# Mutating a minibinder against a primase C-terminal 2 domain-containing protein

The starting design was an 85-residue helical minibinder, and modelling could not place it on its target with any confidence. The target was a primase C-terminal 2 domain-containing protein, possibly just one domain of it.

Target sequence: MANTLIDCRFDALRGLGYTGTVNDMLYAYWLAQGGTGGTLNDRWFSALGVLGQTENTLSDRWFEYLGSLGYVGRVNDRELEYWCGILNATPWNDGEGWNDPDPWND

Starting binder: NLSLNSSSNSLSEEDRLDLADAIDNIILSARRLGIPEYEATIKQLEEVKKNPSKKSILIVKSLAKQLPGMDQYKYLIDYVFKRAQ

Co-folded model of the target and the binder:
């Protein structure tokens, strides 16, 4: 099924073990990346700094960070690949925890 | 390029697409909450999406503030706003 950015991000964060609202999960996610600050956006901004970005705005840091990971295109396209990539690499903790048959081999 | 081109109310195609993507993300997130009190704001966002302009960016910011948990989308709106200047 095609996934939206919202679905991929939510499911990726749940798969990493976060809980709560999307903002709660993002707040915890960016803390885990080394971010500091009292708001989500401050924590996100500082986390991107820990990850090596020096731009003066959150949006520029995010765009360039996603580019540094090899993603191309507009920011929404890059972010979709980012979160869907995490989702596809993360086993579901509520699911089996067991390797399902690879759909590739079906 | 001259500031006259950048002072028009029209957005470049890239900016229109990025703003439309931001609006879509906000609408989808808000509808996922299932709170009927937000439907009027969602409908206003749908109207803005139909023909976005430079003025629409500020309208989207104002409407998004009425919805809970939209801080994660502020960066997209600010990104488009910065580029459209």
């Amino acid at each position: 099924m095609a996934n939206t950015l919202i679905d991929c991000r939510f499911d990726a964060l749940r798969g990493l073990g976060y809980t709560g609202t999307v903002n709660d999960m993002l707040y915890a996610y960016w803390l885990a990346q080394g971010g500091t600050g009292g708001t989500l956006n401050d924590r996100w901004f500082s986390a991107l700094g820990v990850l090596g970005q020096t731009e003066n705005t959150l949006s520029d840091r995010w765009f360039e960070y996603l580019g540094s990971l090899g993603y191309v295109g507009r920011v929404n396209d890059r972010e979709l690949e980012y979160w869907c990539g995490i989702l596809n690499a993360t086993p579901w903790n509520d699911g089996e925890g067991w390797n399902d048959p690879d759909p590739w081999n079906d | 390029n001259l500031s006259l081109n950048s002072s028009s109310n029209s957005l470049s195609e890239e900016d229109r697409l990025d703003l439309a993507d931001a609006i879509d993300n906000i609408i989808l997130s808000a509808r996922r909450l299932g709170i009927p009190e937000y439907e009027a704001t969602i409908k206003q966002l749908e109207e803005v999406k139909k023909n976005p302009s430079k003025k629409s960016i500020l309208i989207v910011k104002s409407l998004a503030k009425q919805l809970p948990g939209m801080d994660q989308y502020k960066y997209l709106i600010d990104y488009v706003f910065k580029r459209a200047q």

All the structures and binding effects described here were computed, and none was measured. Each mutant was made from the best design so far, the working design, and compared with it.

## 1. Arg32→Leu

Arg32 lay in the binder's first helix and, without a reliable pose, had no assignable partners. In the presence of Arg32→Leu, predicted binding appeared diminished, so the arginine stayed. The mutant could not be placed either, which left no contacts to explain the result.

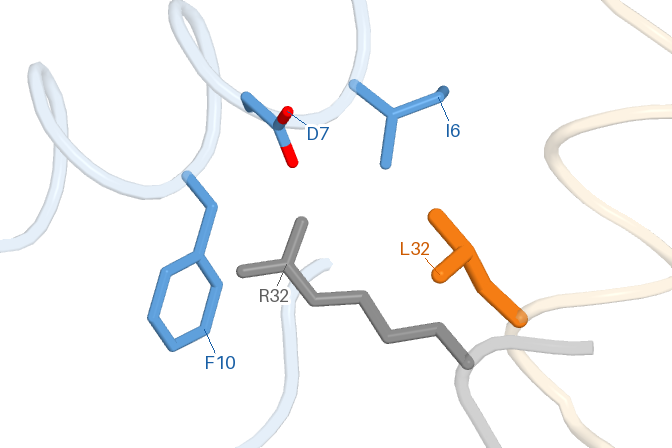
Arg32→Leu with target Ile6, Asp7 and Phe10; in the close-ups the old side chain is gray, the new one orange and the target's residues blue. Throughout, dashed lines are the polar contacts of just the one model drawn; the text goes by what most predictions agree on, which may be fewer bonds.

## 2. Tyr79→Trp

Tyr79, in the binder's fourth helix, likewise had no defined contacts. Binding was computed for Tyr79→Trp, which helped, and this mutant became the working design. A credible pose emerged, with the tryptophan against target Ser59, Phe63 and Val75. The larger ring probably covered enough of this partly hydrophobic patch to anchor the helix.

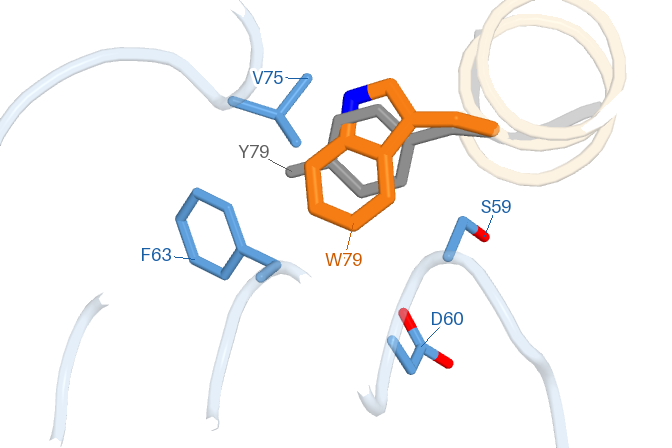
Tyr79→Trp with target Ser59, Asp60, Phe63 and Val75.

## 3. Gln72→Met and Lys74→Asp

Both positions lay in helix 4. Gln72 grazed target Arg9, Val22, Asn23, Leu26, Leu40 and Trp44, while Lys74 only brushed target Asn41. The double mutant was predicted to bind much more tightly than the working design, and both mutations were carried forward.

Met72 settled against target Val22 and Leu26, natural partners for a flexible, nonpolar side chain. Asp74 still made little contact with Asn41, and binder Asp18 lost its packing on target Arg74. This mutant alone could not apportion the gain between the two mutations.

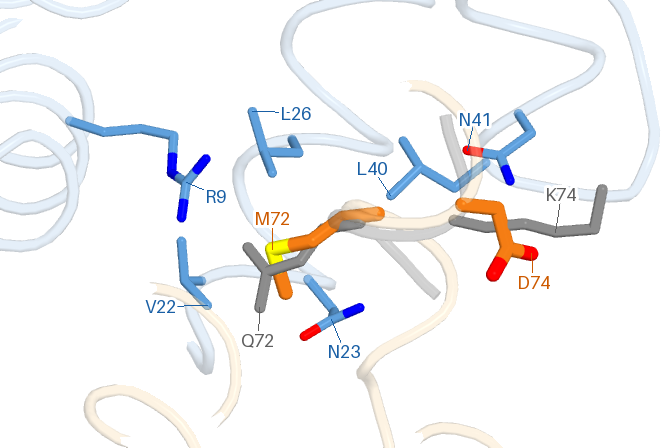
Gln72→Met and Lys74→Asp with target Arg9, Val22, Asn23, Leu26, Leu40 and Asn41.

## 4. Glu14→Ala

Glu14, in helix 1, rested against target Arg74. Introduced into the binder, Glu14→Ala gave a computed affinity that was essentially conserved, and the working design stayed as it was. Alanine hardly reached the arginine, while binder Tyr73 picked up packing on target Arg9. The glutamate's contact seemed dispensable.

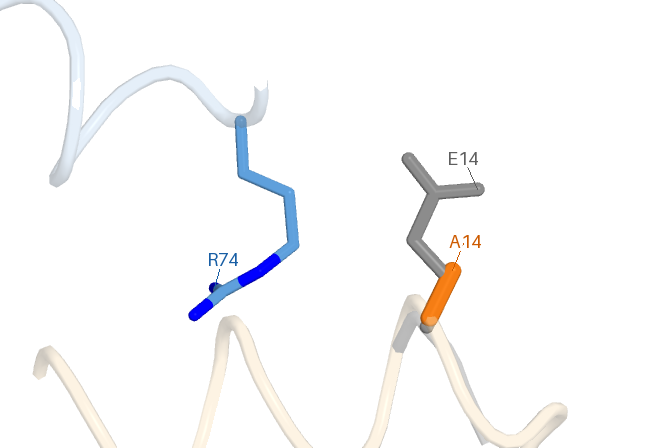
Glu14→Ala with target Arg74.

## 5. Asp21→Gly

Asp21, further along helix 1, formed a salt bridge with target Arg74 and packed against target Asn76, although it also sat near the like charge of target Asp77. With Asp21→Gly included, the binder was expected to fall far behind the working design, so the aspartate was retained.

Glycine made no salt bridge and only skimmed Asn76, and binder Asn25 lost its hydrogen bond to that residue too. These losses, perhaps with glycine's tendency to loosen a helix, apparently outweighed any relief from repulsion.

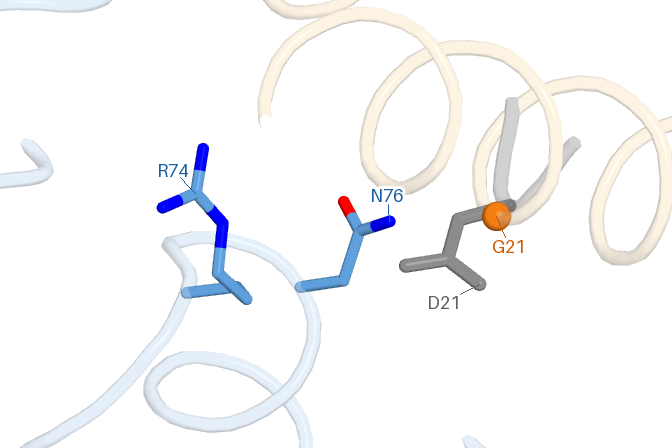
Asp21→Gly with target Arg74 and Asn76.

## 6. Trp79→Tyr

Binder Trp79 now lay across target Ser59, Asp60, Phe63 and Val75. With the reversion Trp79→Tyr present, modelled binding appeared weaker, and tryptophan stayed. Tyrosine held on to Ser59 and Val75 but missed Asp60 and Phe63, and binder Met72 came away from target Val22 and Leu26. The broader ring seemed both to fill its own site and to help seat the rest of the helix.

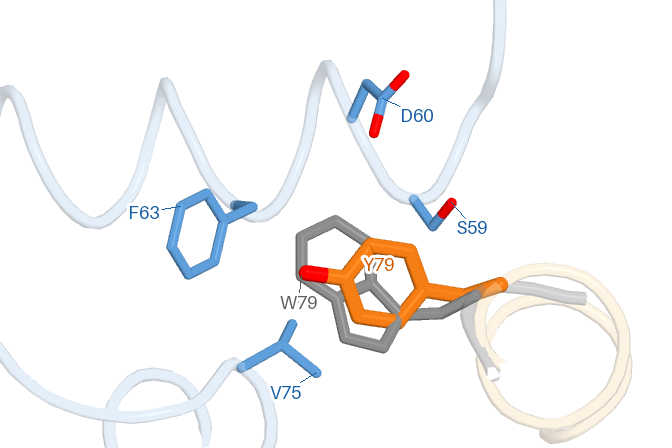
Trp79→Tyr with target Ser59, Asp60, Phe63 and Val75.

## 7. Met72→Gln

Binder Met72 packed against target Val22 and Leu26. The reversion Met72→Gln was evaluated with binder Asp74 left in place. It hurt predicted binding badly and was dropped.

Glutamine hydrogen-bonded to target Arg9 and Asn23 instead, and binder Asp18 regained its contact with target Arg74. Polar groups must shed water to pair up, so the new bonds probably repaid little of the lost hydrophobic packing. This isolated methionine as a real contributor within the earlier double mutation.

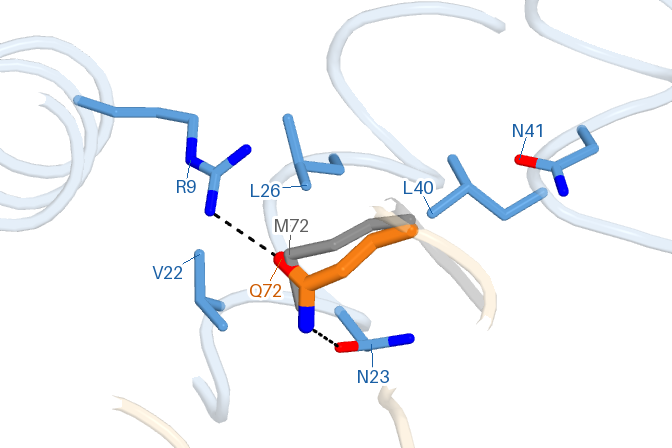
Met72→Gln with target Arg9, Val22, Asn23, Leu26, Leu40 and Asn41.

## 8. Glu14→His

Binder Glu14 still leaned on target Arg74. The Glu14→His mutant was predicted to bind less tightly than the working design and was set aside. Histidine also packed on the arginine, as did binder Asp18, but binder Met72 lost target Leu26. Since alanine had been tolerated, the trouble probably lay in adding a bulky ring that can take up positive charge, rather than in removing the acid.

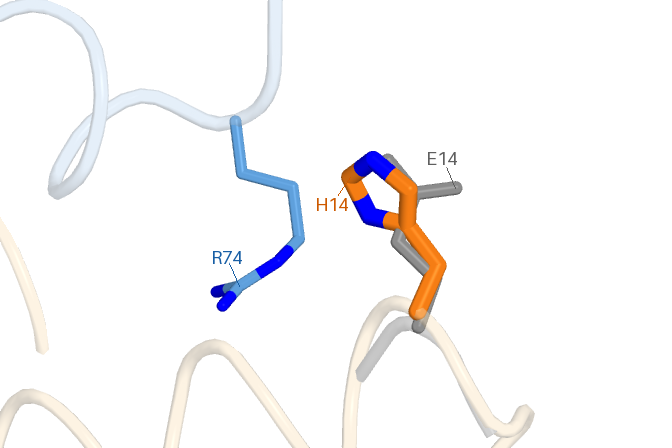
Glu14→His with target Arg74.

## 9. Asp71→Gly

Asp71, in helix 4, hydrogen-bonded to target Asn41 through its backbone. Asp71→Gly left the computed affinity about the same and was not adopted. Glycine kept the bond, and binder Asp18 gained packing on target Arg74. A main-chain interaction needs no particular side chain, which likely explained the tolerance.

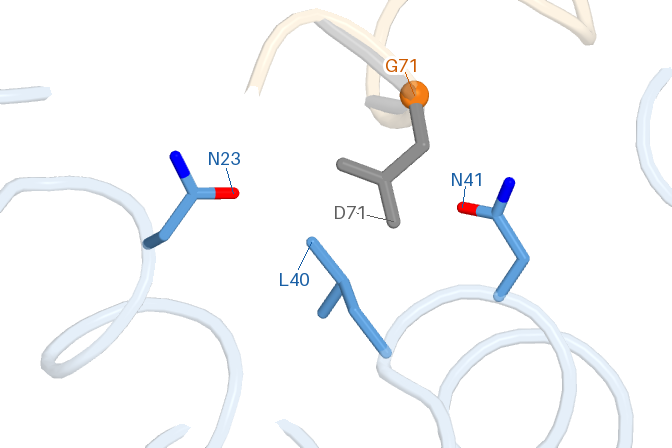
Asp71→Gly with target Asn23, Leu40 and Asn41.

## 10. Glu14→Lys

This mutation reversed the charge of binder Glu14, beside target Arg74. Carrying Glu14→Lys, the binder was expected to underperform the working design by a wide margin, and glutamate remained.

Lysine still packed against Arg74. Binder Asp18 and Leu76 gained contacts with target Arg74 and Val75 respectively, while binder Met72 lost target Val22. Repulsion from the arginine was the likeliest cause, and it fitted the series: alanine was harmless, histidine costly and a full positive charge costlier still.

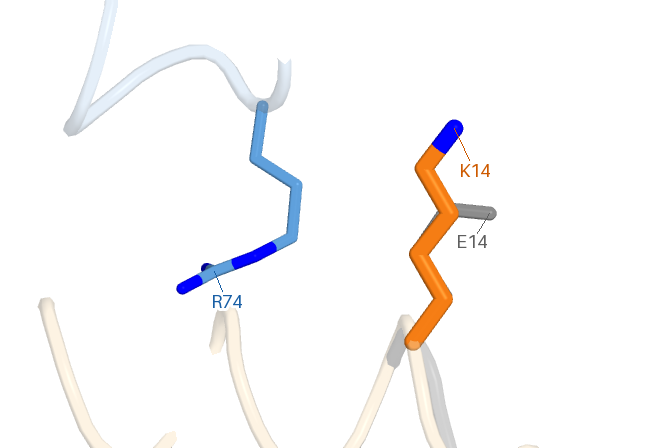
Glu14→Lys with target Arg74.

## 11. Leu17→Ile

Leu17, in helix 1, also packed on target Arg74. In the presence of Leu17→Ile, predicted binding appeared greatly diminished, so leucine was kept. Isoleucine still touched the arginine, but binder Asp21 lost its salt bridge to it. Branching closer to the backbone may have nudged the arginine or the helix enough to break that pair.

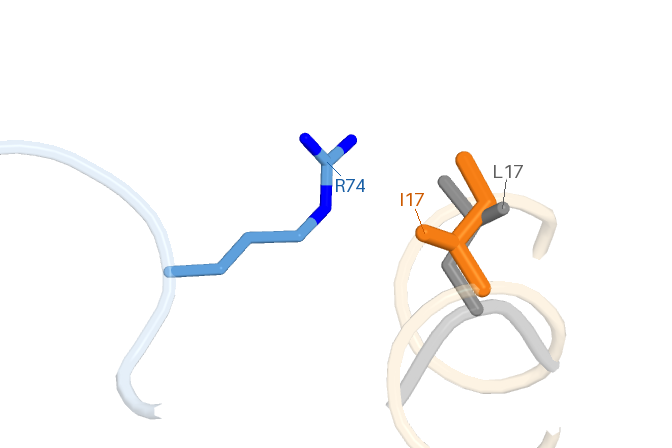
Leu17→Ile with target Arg74.

## 12. Leu28→Lys

Leu28, in helix 1, lay against target Ile6. Binding was modelled for Leu28→Lys, which improved it, and the mutant became the working design. Lysine preserved the packing on Ile6, and binder Tyr73 gained packing on target Arg9. The contacts did not fully explain the gain, though lysine may suit a partly exposed site by offering a nonpolar stem with a tip that stays in water.

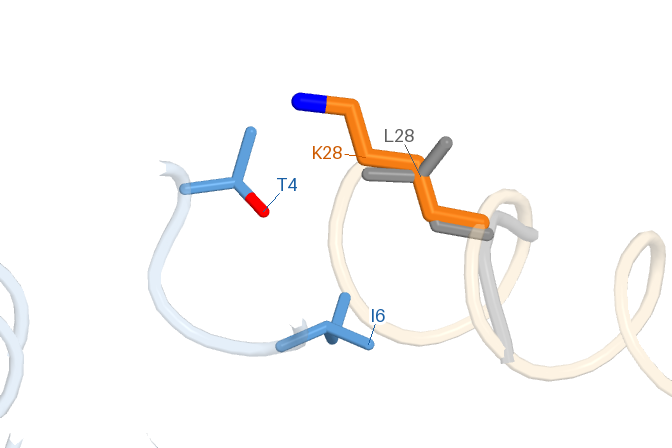
Leu28→Lys with target Thr4 and Ile6.

## 13. Leu76→Gln

Binder Leu76, in helix 4, packed against the target's Asn76. The Leu76→Gln mutant was predicted to bind more tightly than the working design and took its place.

Glutamine hydrogen-bonded to the asparagine, plausibly giving that amide a better partner than leucine could. Binder Asp18 gained packing on target Arg74 and binder Tyr75 on target Glu79, while binder Lys82 gave up a hydrogen bond to target Thr57.

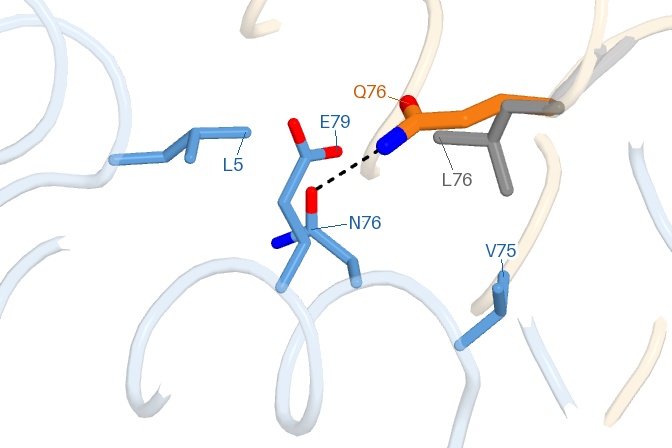
Leu76→Gln with target Leu5, Val75, Asn76 and Glu79.

## 14. Asp18→Leu

Asp18, in helix 1, now both packed on target Arg74 and formed a salt bridge with it. Introduced into the binder, Asp18→Leu severely compromised the computed affinity and was discarded.

Leucine touched target Arg74 and Asn76, and binder Gln76 added packing on Asn76, but the salt bridge was gone. Binder Leu17 also lost Arg74, and binder Asp21 and Asn25 lost their contacts with Asn76. The charge pair seemed to hold this whole stretch of helix in position.

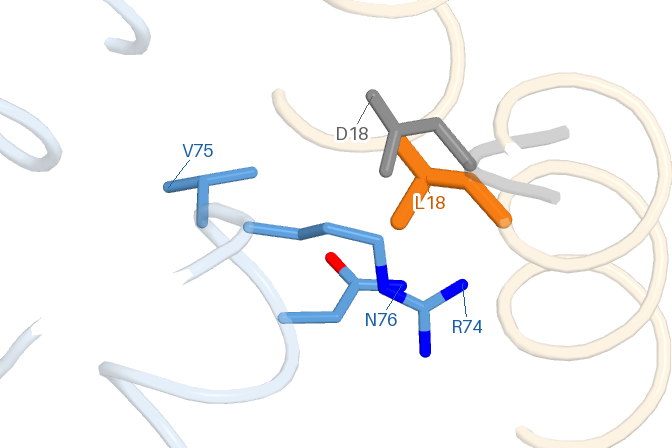
Asp18→Leu with target Arg74, Val75 and Asn76.

## 15. Gly69→Ser

Gly69, in the loop before helix 4, just brushed target Asn23. With Gly69→Ser included, the binder was expected to track the working design closely, and glycine stayed. Serine made the same marginal contact, suggesting room for a small side chain here but little for it to do.

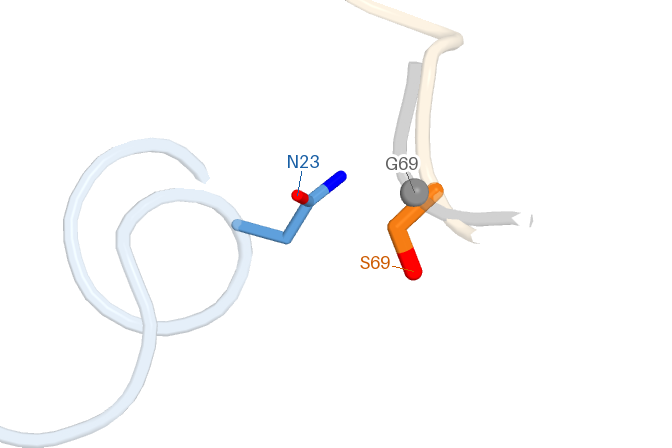
Gly69→Ser with target Asn23.

## 16. Tyr75→Leu

Binder Tyr75, in helix 4, nestled among target Trp44, Leu58, Ser59, Trp62, Val75 and Glu79, and hydrogen-bonded to the glutamate. With Tyr75→Leu present, predicted binding appeared drastically weakened, so tyrosine was retained.

The mutant could no longer be placed reliably on the target. Leucine has neither the ring nor the hydroxyl, and the loss of the pose suggested that this tyrosine was a central anchor.

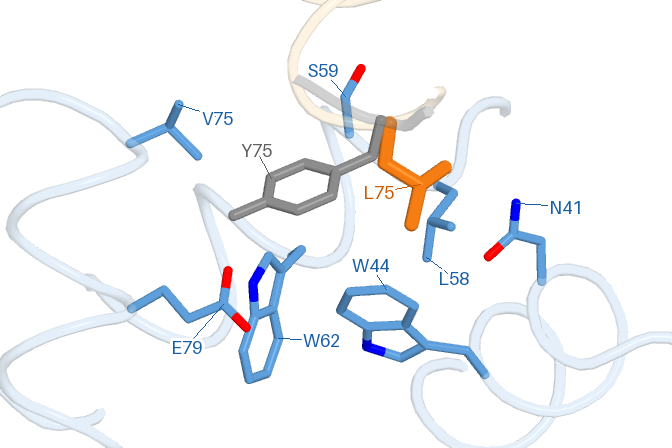
Tyr75→Leu, overlaid on the working design's pose, with target Asn41, Trp44, Leu58, Ser59, Trp62, Val75 and Glu79.

## 17. Ser29→Thr and Tyr73→Glu

Ser29, in helix 1, lightly touched target Ile6 and Arg9, while Tyr73, in helix 4, packed on Arg9 and hydrogen-bonded to it. Evaluated together, Ser29→Thr and Tyr73→Glu hurt modelled binding greatly, and neither was kept.

Thr29 remained peripheral, and Glu73 formed a salt bridge with Arg9 in place of the ring's contacts. Binder Asn25, Met72 and Lys82 gained contacts, but binder Arg32 lost target Ile6 and binder Asp74 lost a hydrogen bond to target Asn41. Losing the aromatic packing was a plausible cause, although the two mutations were never separated.

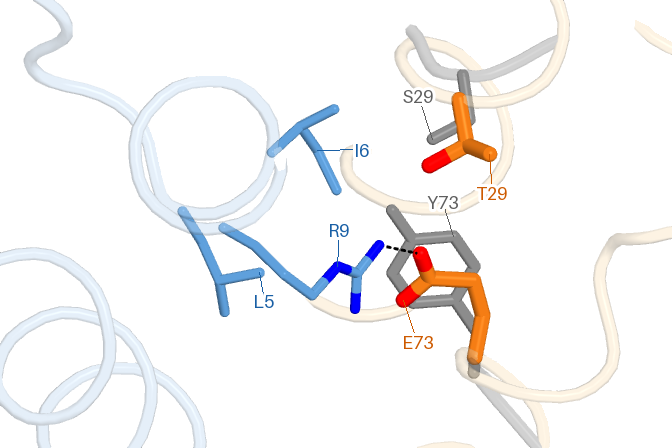
Ser29→Thr and Tyr73→Glu with target Leu5, Ile6 and Arg9.

## 18. Asp74→Met

In the working design, binder Asp74 hydrogen-bonded to target Asn41. The Asp74→Met mutant was predicted to bind far less tightly and was dropped.

Methionine found no stable partner. Binder Asn25 and Tyr73 moved onto target Ile6 as binder Arg32 left it, Tyr73 stopped packing on target Arg9, and binder Tyr75 lost target Val75. The short polar side chain had probably helped keep helix 4 in register.

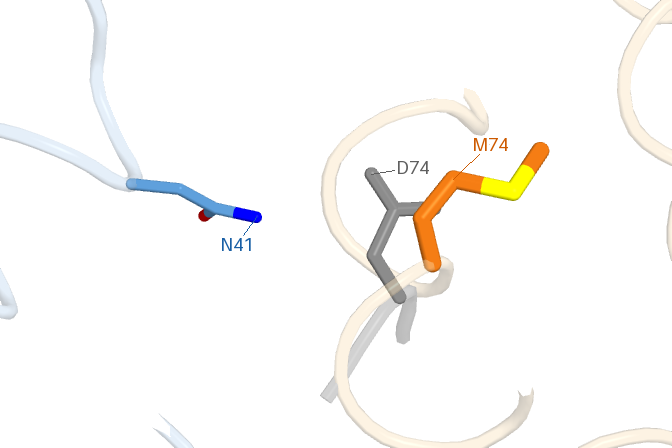
Asp74→Met with target Asn41.

## 19. Asn25→Leu

Asn25, in helix 1, hydrogen-bonded to target Asn76. Asn25→Leu lowered the computed affinity, and asparagine stayed. Leucine packed on target Leu5 and Ile6 instead, while binder Lys28 lost its contact with Ile6. The new packing seemed largely to replace an existing contact, at the price of a hydrogen bond.

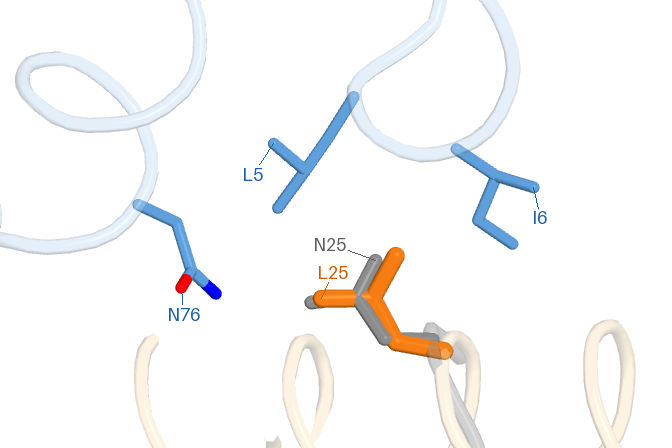
Asn25→Leu with target Leu5, Ile6 and Asn76.

## The final design and what the target wants

The best design was the mutant from step 13, carrying Leu28→Lys, Gln72→Met, Lys74→Asp, Leu76→Gln and Tyr79→Trp. It was predicted to bind far better than the starting design, through a confidently modelled interface built from helices 1 and 4.

Final binder: NLSLNSSSNSLSEEDRLDLADAIDNIIKSARRLGIPEYEATIKQLEEVKKNPSKKSILIVKSLAKQLPGMDMYDYQIDWVFKRAQ

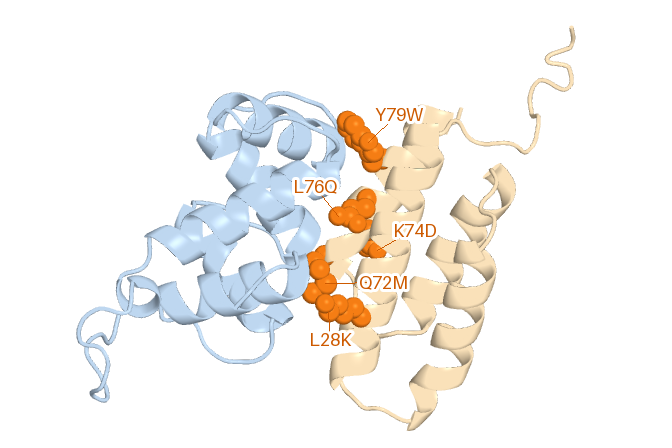
The final complex, with the target in pale blue, the binder in pale orange and the side chains that differ from the start as orange spheres.

On binder helix 4, the predictions favored three large anchors: tyrosine at 75 in the pocket formed by target Trp44, Trp62 and Glu79, tryptophan at 79 reaching target Phe63, and methionine at 72 against target Leu26. Around these they favored hydrogen-bonding side chains, with aspartate at 74 for target Asn41 and glutamine at 76 for target Asn76. Tyrosine at 73, against target Arg9, was less firmly established, and the salt bridge from binder Lys82 to target Asp60 went untested.

On helix 1, they favored aspartates at 18 and 21 to pair with target Arg74, leucine beside them at 17, and asparagine at 25 for target Asn76. Lysine at 28 and arginine at 32 covered target Ile6, the arginine also pairing with target Asp7. Binder positions 69 and 71 tolerated the small substitutions tried, and 14 tolerated alanine.

The predictions argued against smaller or more polar replacements for the anchors, lysine or histidine at 14, isoleucine at 17, and hydrophobic residues in place of the polar partners of target Asn41, Arg74 and Asn76.